The starting design is an antibody Fv against a BolA family transcriptional regulator from Pseudomonadota. All structures and binding effects described here come from model predictions, not experiments.

Target: MIDPEQIKGWIAESLACDHVQVDGDGHHFEAVIVSPAFRGKSRVQQHQLVYAALGERMRADIHALSMKTFTPEDWQQAGRG

Starting design: VH: QVQLTESGPGLVAPSQSLSITCTVSGFSLTRYDVHWVRQPPGKGLEWLVVIGKDGKTNYNSALKSRLSISKDNSKSQVFLKMNSLQTDDTAMYYCARGRLMSYWGQGTTLTVSS VL: DIELTQSPATLSVTPGDSVSLSCRASQSVGEFLHWYQQKSHESPRLLIKYADLRASGIPSRFSGSGSGTDFTLSINSVETEDFGMYFCQQDASSPWTFGGGTKLEIK

Co-folded model of the target and the binder:
């Protein structure tokens, strides 16, 4: 059973992140990811970068992942520290 | 396994001070923010204050002159003090963990009455 | 302070109905709007984060939408355990504020 901390580690390993939070129950996970790599990209493109960072784990180990993606600028403008 | 438990005096006379404690388990106060939120009987929620994992604080400006928050990381306790209590401070007082208040205690009731 | 106005104040429905609850902010909060459920005699429970992201353990019949000033919580096919209060909350600007709530009750 996959731990949310494992998913967080896999994302951060391949994608430069200012902030990553993953929660879940072992079957369904939700993530909040803040990365400079998201600048100038659509929401679909940002999500694709996260899927790419997870690679085969997205197909083999993670069955359901919901996500919210932010640029550092959008995250900081809302006072997210 | 994450748990927050509020404890306080229950009944306090007007003009006196409230001191309530949030005792936490299942996580470290050095890793998570803790908020205080209150709810008067039959009414909505009012955010009071947060103490960050780094110890920095942010107070609801409407109440700032009467509020003080602190914590003891080694005892896993967060402390809320409120001065100059009035009857309209009667409420359920909750502590909640996290940037988004994802874990809440069961609350402790404060009644301010003569 | 950012004021959050929830409507309606009360929704009376039969289990199986689908409903939408509105939250409007007095100024833009971006996507920094969250939804909580509070059943009678219980603490609040986080349902939806950042306008549309379900929190851990929340059933798929709950969904959120919106950004800026106008937000909606939708409940598809209300179940008996869903009756209670629903609050929106913003953390875009201090002080963090809650809406006045919508009561979902059985018809």
């Amino acid at each position: 059973m996959i731990d949310p901390e494992q998913i967080k580690g896999w994302i951060a390993e391949s994608l430069a992140c200012d902030h990553v939070q993953v929660d879940g129950d072992g079957h369904h996970f939700e993530a909040v990811i803040v990365s400079p790599a998201f600048r100038g990209k659509s929401r679909v493109q940002q999500h694709q970068l996260v899927y790419a960072a997870l690679g085969e784990r997205m197909r083999a180990d993670i069955h359901a992942l919901s996500m919210k993606t932010f640029t550092p600028e959008d995250w900081q403008q809302a006072g997210r520290g | 396994q994450v748990q927050l438990t509020e404890s306080g005096p229950g009944l306090v006379a007007p003009s006196q001070s409230l001191s309530i404690t949030c005792t936490v388990s299942g996580f470290s106060l050095t890793r998570y923010d803790v908020h205080w939120v209150r709810q008067p009987p039959g009414k909505g929620l009012e955010w009071l204050v947060v103490i960050g994992k780094d110890g920095k604080t942010n107070y609801n400006s409407a109440l700032k002159s009467r509020l003080s928050i602190s914590k003891d990381n080694s005892k896993s306790q967060v402390f809320l003090k409120m001065n100059s209590l009035q009857t309209d401070d009667t409420a359920m007082y909750y502590c909640a963990r996290g940037r988004l208040m994802s874990y809440w205690g069961q609350g402790t009731t404060l009644t301010v009455s003569s | 302070d950012i004021e959050l106005t929830q409507s309606p104040a009360t929704l009376s429905v039969t289990p199986g109905d689908s409903v939408s609850l509105s939250c409007r902010a007095s100024q833009s909060v971006g996507e920094f709007l969250h939804w909580y459920q509070q059943k009678s005699h219980e603490s609040p429970r986080l349902l939806i984060k950042y306008a549309d992201l379900r929190a851990s353990g929340i059933p798929s019949r709950f969904s959120g939408s919106g950004s800026g000033t106008d937000f909606t919580l939708s409940i598809n096919s209300v179940e008996t355990e869903d009756f209670g209060m629903y609050f929106c909350q913003q953390d875009a600007s201090s002080p963090w504020t809650f809406g006045g709530g919508t009561k979902l009750e059985i018809k």

Numbering is sequential along each chain. Binder residues are marked HC (heavy chain) or LC (light chain), and all others belong to the target.

The LC makes most of the initial contacts. LC Y50 and LC L53 lie against the target's strands, and LC F32 rests on F70, W75, A78 and R80. LC E31 and LC D52 form salt bridges with K68, while HC R99 packs against W75 and R80.

## Step 1

With LC V29I and LC L53F, predicted binding is weaker. LC position 29 has no steady contact either way. LC F53 adds K68 to the leucine's contacts with E30, S66 and M67, but LC E31 stops packing on K68. Neither swap can be singled out, and both are dropped.

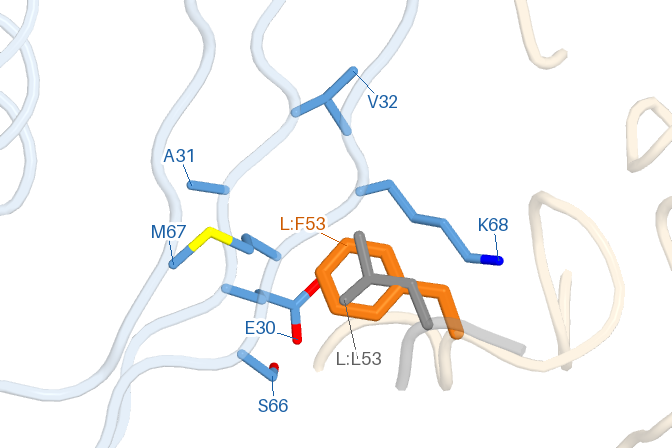
LC L53F near target E30, S66, M67 and K68, with the old side chain gray, the new one orange and target residues blue. Here and below, any dashes link polar atoms that lie close in one sampled model; a bond that most other predictions lack is treated as absent in the text.

## Step 2

HC R99F, in CDR-H3, leaves predicted binding about the same. Phenylalanine packs against W75 and R80 as arginine does. Removing the positive charge beside R80 brings no evident gain, so the parent sequence stays.

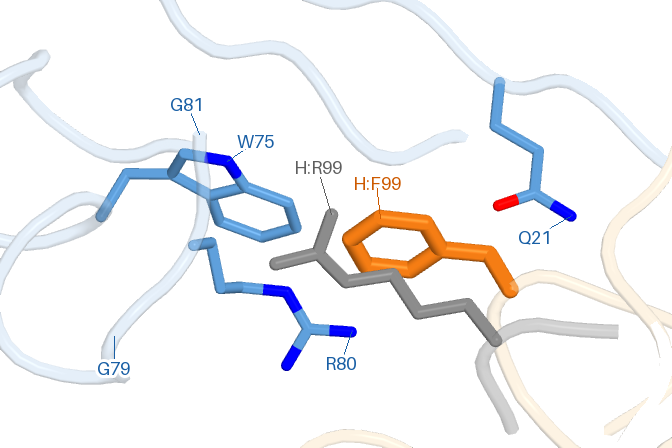
HC R99F beside target W75 and R80.

## Step 3

LC F32Y is expected to give a much weaker binder. The CDR-L1 phenylalanine sits among F70, W75, A78 and R80, whereas the variant cannot be placed with confidence. The added hydroxyl may not fit there, and the swap is discarded.

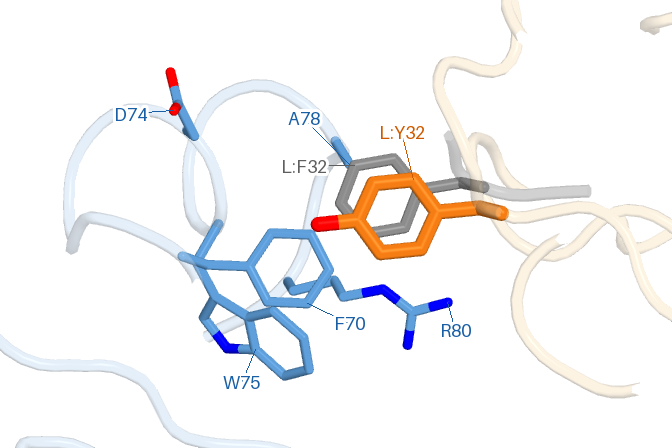
LC F32Y with target F70, W75, A78 and R80.

## Step 4

The LC S56D variant is inferior by the score. The backbone hydrogen bond from LC S56 to E30 gives way to a glancing contact with G24. LC K49 also loses its salt bridge to E30, and LC L53 leaves M67. The acidic patch of D23, D25 and E30 probably repels another carboxylate, so serine stays.

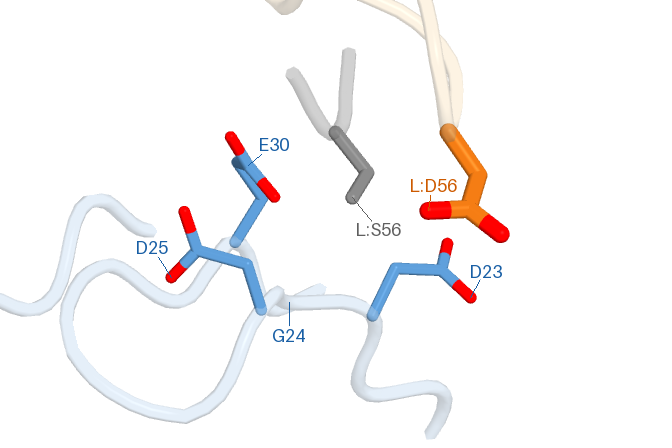
LC S56D near target D23, G24, D25 and E30.

## Step 5

HC G98L and HC M101R together make predicted binding stronger. Neither original CDR-H3 residue has a steady contact, nor does the new leucine. HC R101, however, lies along D23, G24, D25 and E30, forms salt bridges with D25 and E30, and hydrogen-bonds to the H28 backbone.

The pose shifts: HC R97 pairs with D23, HC R31 pairs with E5 and HC L100 meets Q21, while HC R99 leaves W75 and R80. Charge matching is a plausible explanation, though the leucine could contribute by shaping the loop. Both swaps enter the parent sequence.

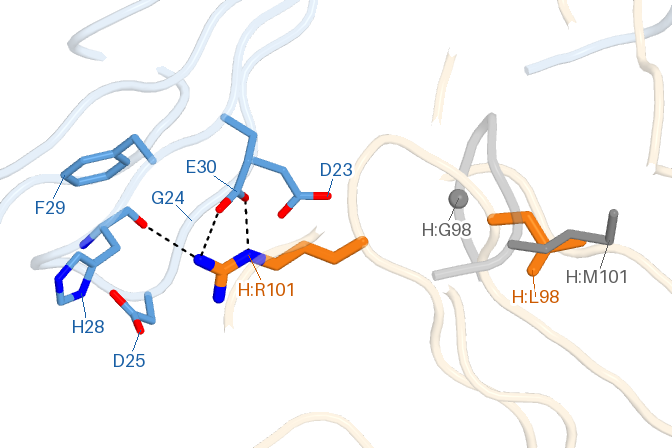
HC M101R and HC G98L near target D23, D25, H28 and E30, with the old binder laid onto the new pose.

## Step 6

Combining HC L100E with LC Y50H yields what is expected to be a weaker binder. HC L100 covers Q21 to D23 and E30 to V32; in a shifted pose, glutamate instead meets H19, V32 and W75. Histidine loses the tyrosine's V32 contact and backbone hydrogen bond to K68. Salt bridges rearrange too, and the reduced cover on the strands may matter. Neither swap is kept.

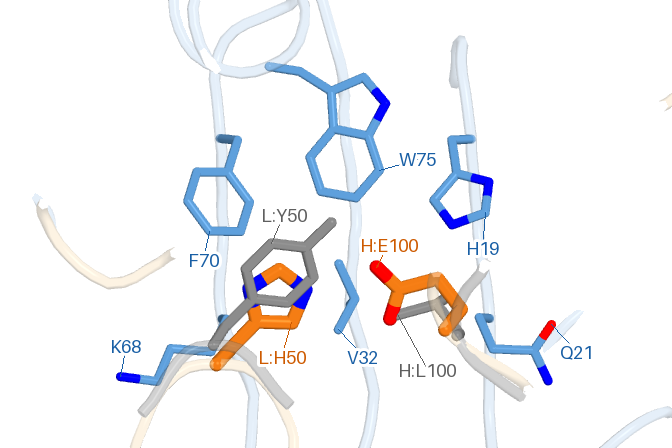
HC L100E and LC Y50H near target H19, V32, K68 and W75, with the old binder laid onto the new pose.

## Step 7

For HC K56L with LC Y50G, predicted binding is far weaker. No reliable pose emerges. HC K56 has no steady contact to lose, whereas glycine removes a ring that spans V32, K68, F70 and W75, making it the likelier cause. The pair is dropped.

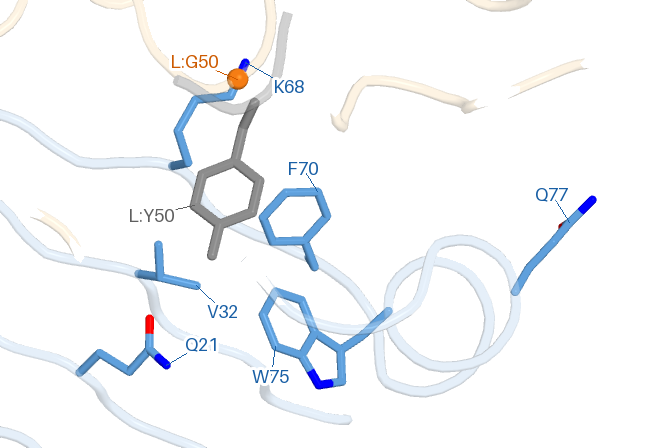
LC Y50G with target V32, K68, F70 and W75.

## Step 8

LC Y50W plus LC S93T is roughly level with the parent sequence by the score. Tryptophan retains V32, K68 and F70 but loses W75 and the backbone hydrogen bond. LC position 93 only grazes A78 either way. New contacts from LC K49 to E30 and LC W96 to A78 may compensate. The parent sequence is unchanged.

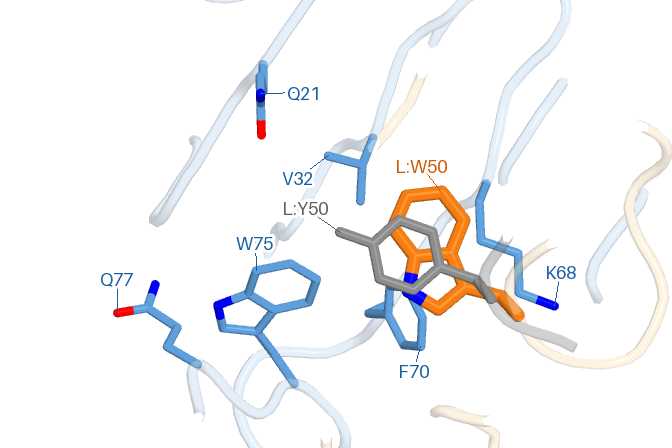
LC Y50W with target V32, K68, F70 and W75.

## Step 9

The variant with HC R99S and LC F32H is superior by the score. Serine trades the arginine's hydrogen bond to the V22 backbone for one to D23. Histidine keeps the phenylalanine's packing on W75, hydrogen-bonds to its backbone and reaches A78, as LC A92 now does. These well-placed polar groups may outweigh the lost salt bridge between HC R31 and E5. Both swaps are carried forward, with their separate effects unknown.

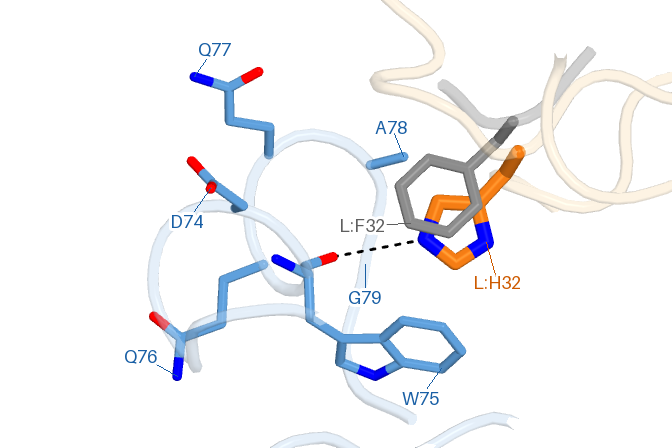
LC F32H beside target W75 and A78.

## Step 10

Predicted binding becomes much weaker with LC E31L and LC Y50M. Leucine gains packing and a backbone hydrogen bond at A78 but gives up the K68 salt bridge. Methionine touches K68 and F70, without the tyrosine's V32 and W75 contacts or its hydrogen bond. LC H32 also loses its bond to W75. Nonpolar packing seems a poor substitute for this network, and both swaps are set aside.

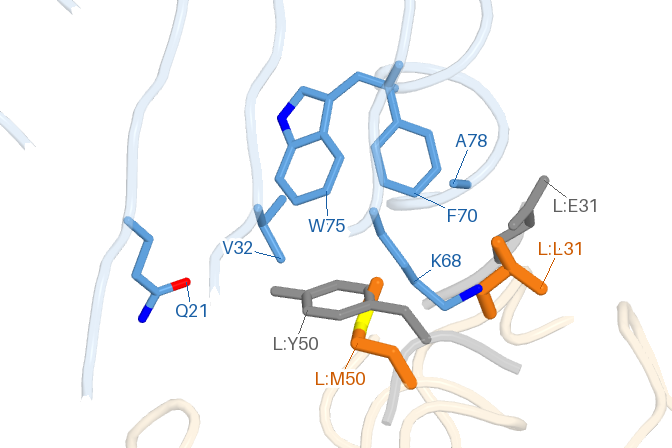
LC Y50M and LC E31L near target V32, K68, F70, W75 and A78.

## Step 11

HC R97H is expected to make a weaker binder. Histidine, shorter and mostly neutral, has no steady contact in place of the salt bridge to D23. HC S99 and HC R101 also lose their hydrogen bonds to D23, although the HC L100 backbone gains one. Arginine appears to organize this cluster and is retained.

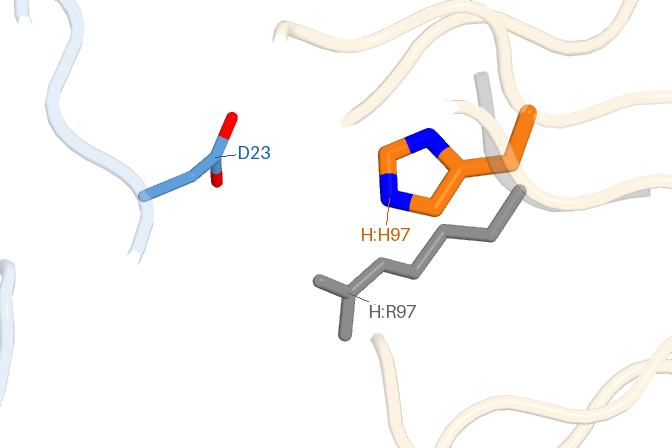
HC R97H with target D23.

## Step 12

HC R101D with LC H32Y is far inferior by the score. The model finds no dependable pose. Aspartate reverses the charge that pairs with D25 and E30, while tyrosine replaces the histidine bonded to W75 and has already fared poorly in step 3. Either could be responsible, and neither is kept.

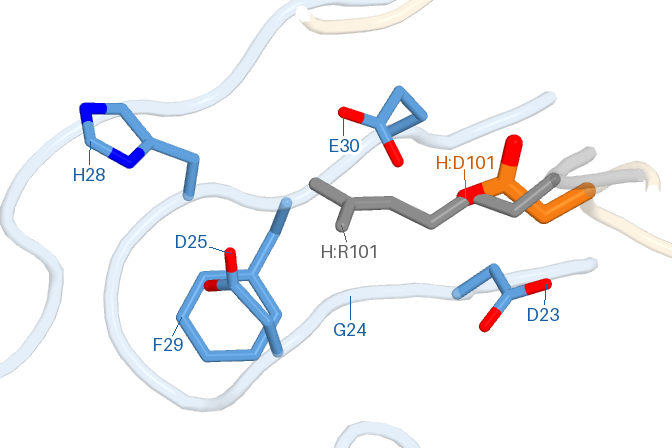
HC R101D near target D23, D25 and E30, with the variant laid onto the earlier design's pose.

## Step 13

LC S28V and LC D52Y lead to weaker predicted binding. LC position 28 merely brushes Q77 before and after. Tyrosine packs against and hydrogen-bonds to R43 and K68, replacing the aspartate's salt bridges to both. These basic residues probably prefer a negative partner. The parent sequence stands.

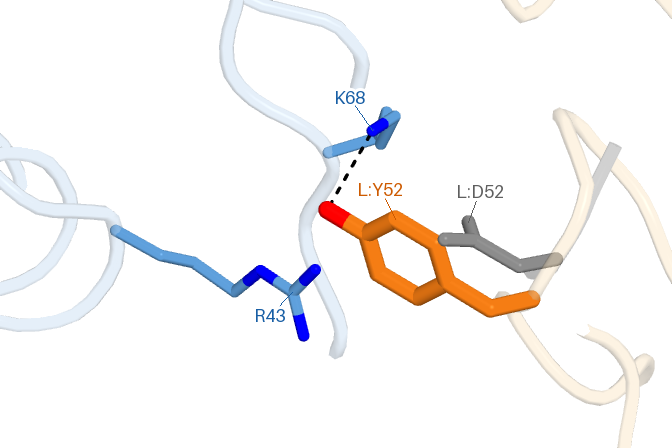
LC D52Y with target R43 and K68.

## Step 14

With HC L100V and LC Y50D, the design is expected to be a far weaker binder. The pose shifts, and valine keeps most of the leucine's contacts, exchanging A31 for D23. Aspartate forms a salt bridge with K68 but abandons V32, F70 and W75. HC S99 and HC R101 lose their hydrogen bonds to D23. The added charge seems unable to replace the ring, though valine may share the blame. Both swaps are dropped.

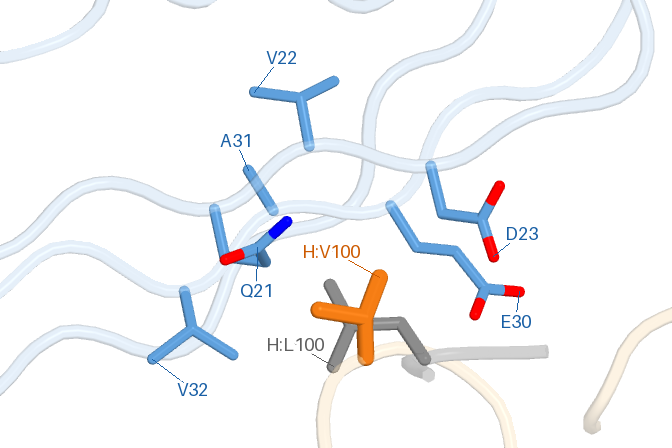
HC L100V with target Q21, D23, E30, A31 and V32.

## Step 15

LC L53F on its own gives stronger predicted binding. In the current parent sequence, this CDR-L2 leucine touches only S66. Phenylalanine spreads across E30, V32, S66, M67 and K68, apparently filling space over the strands, and LC Y50 gains a hydrogen bond to Q21. The swap is kept. The contrast with step 1 could reflect LC V29I there, or the changes in sequence and pose since.

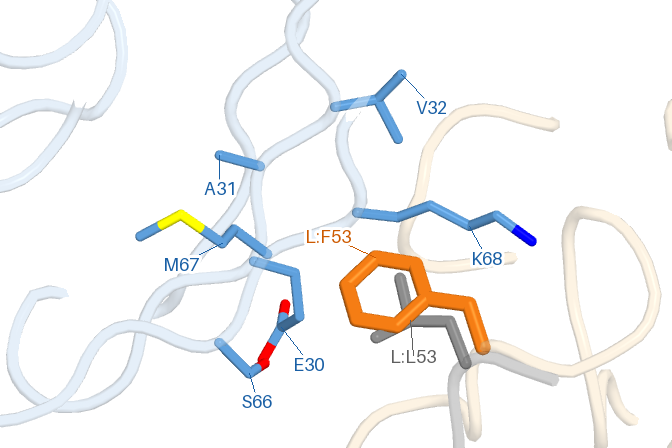
LC L53F against target E30, V32, S66, M67 and K68.

## The final design and what the target wants

The best design carries HC G98L, R99S and M101R with LC F32H and L53F. Its interface is modelled with confidence, and its predicted binding is far stronger than that of the starting design.

Final design: VH: QVQLTESGPGLVAPSQSLSITCTVSGFSLTRYDVHWVRQPPGKGLEWLVVIGKDGKTNYNSALKSRLSISKDNSKSQVFLKMNSLQTDDTAMYYCARLSLRSYWGQGTTLTVSS VL: DIELTQSPATLSVTPGDSVSLSCRASQSVGEHLHWYQQKSHESPRLLIKYADFRASGIPSRFSGSGSGTDFTLSINSVETEDFGMYFCQQDASSPWTFGGGTKLEIK

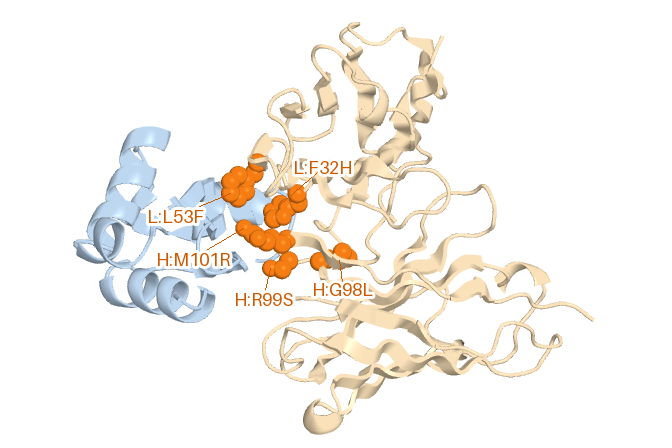
The whole final complex, with the target pale blue, the binder pale orange and side chains that differ from the start as orange spheres.

The predictions favor arginines at HC 97 and HC 101 facing the acidic D23, D25 and E30, supported by a small hydrogen-bonding residue at HC 99. Across the strands around V32, they favor broad packing from leucine at HC 100, a large aromatic at LC 50 and, in this pose, phenylalanine at LC 53. Acidic side chains at LC 31 and LC 52 complement K68, and histidine at LC 32 offers W75 both packing and a backbone hydrogen bond.

They argue against adding negative charge near the acidic patch, placing tyrosine at LC 32, giving up the salt bridges to K68, and replacing LC Y50 with a smaller or nonaromatic residue. The last two points rest on paired swaps and are less certain.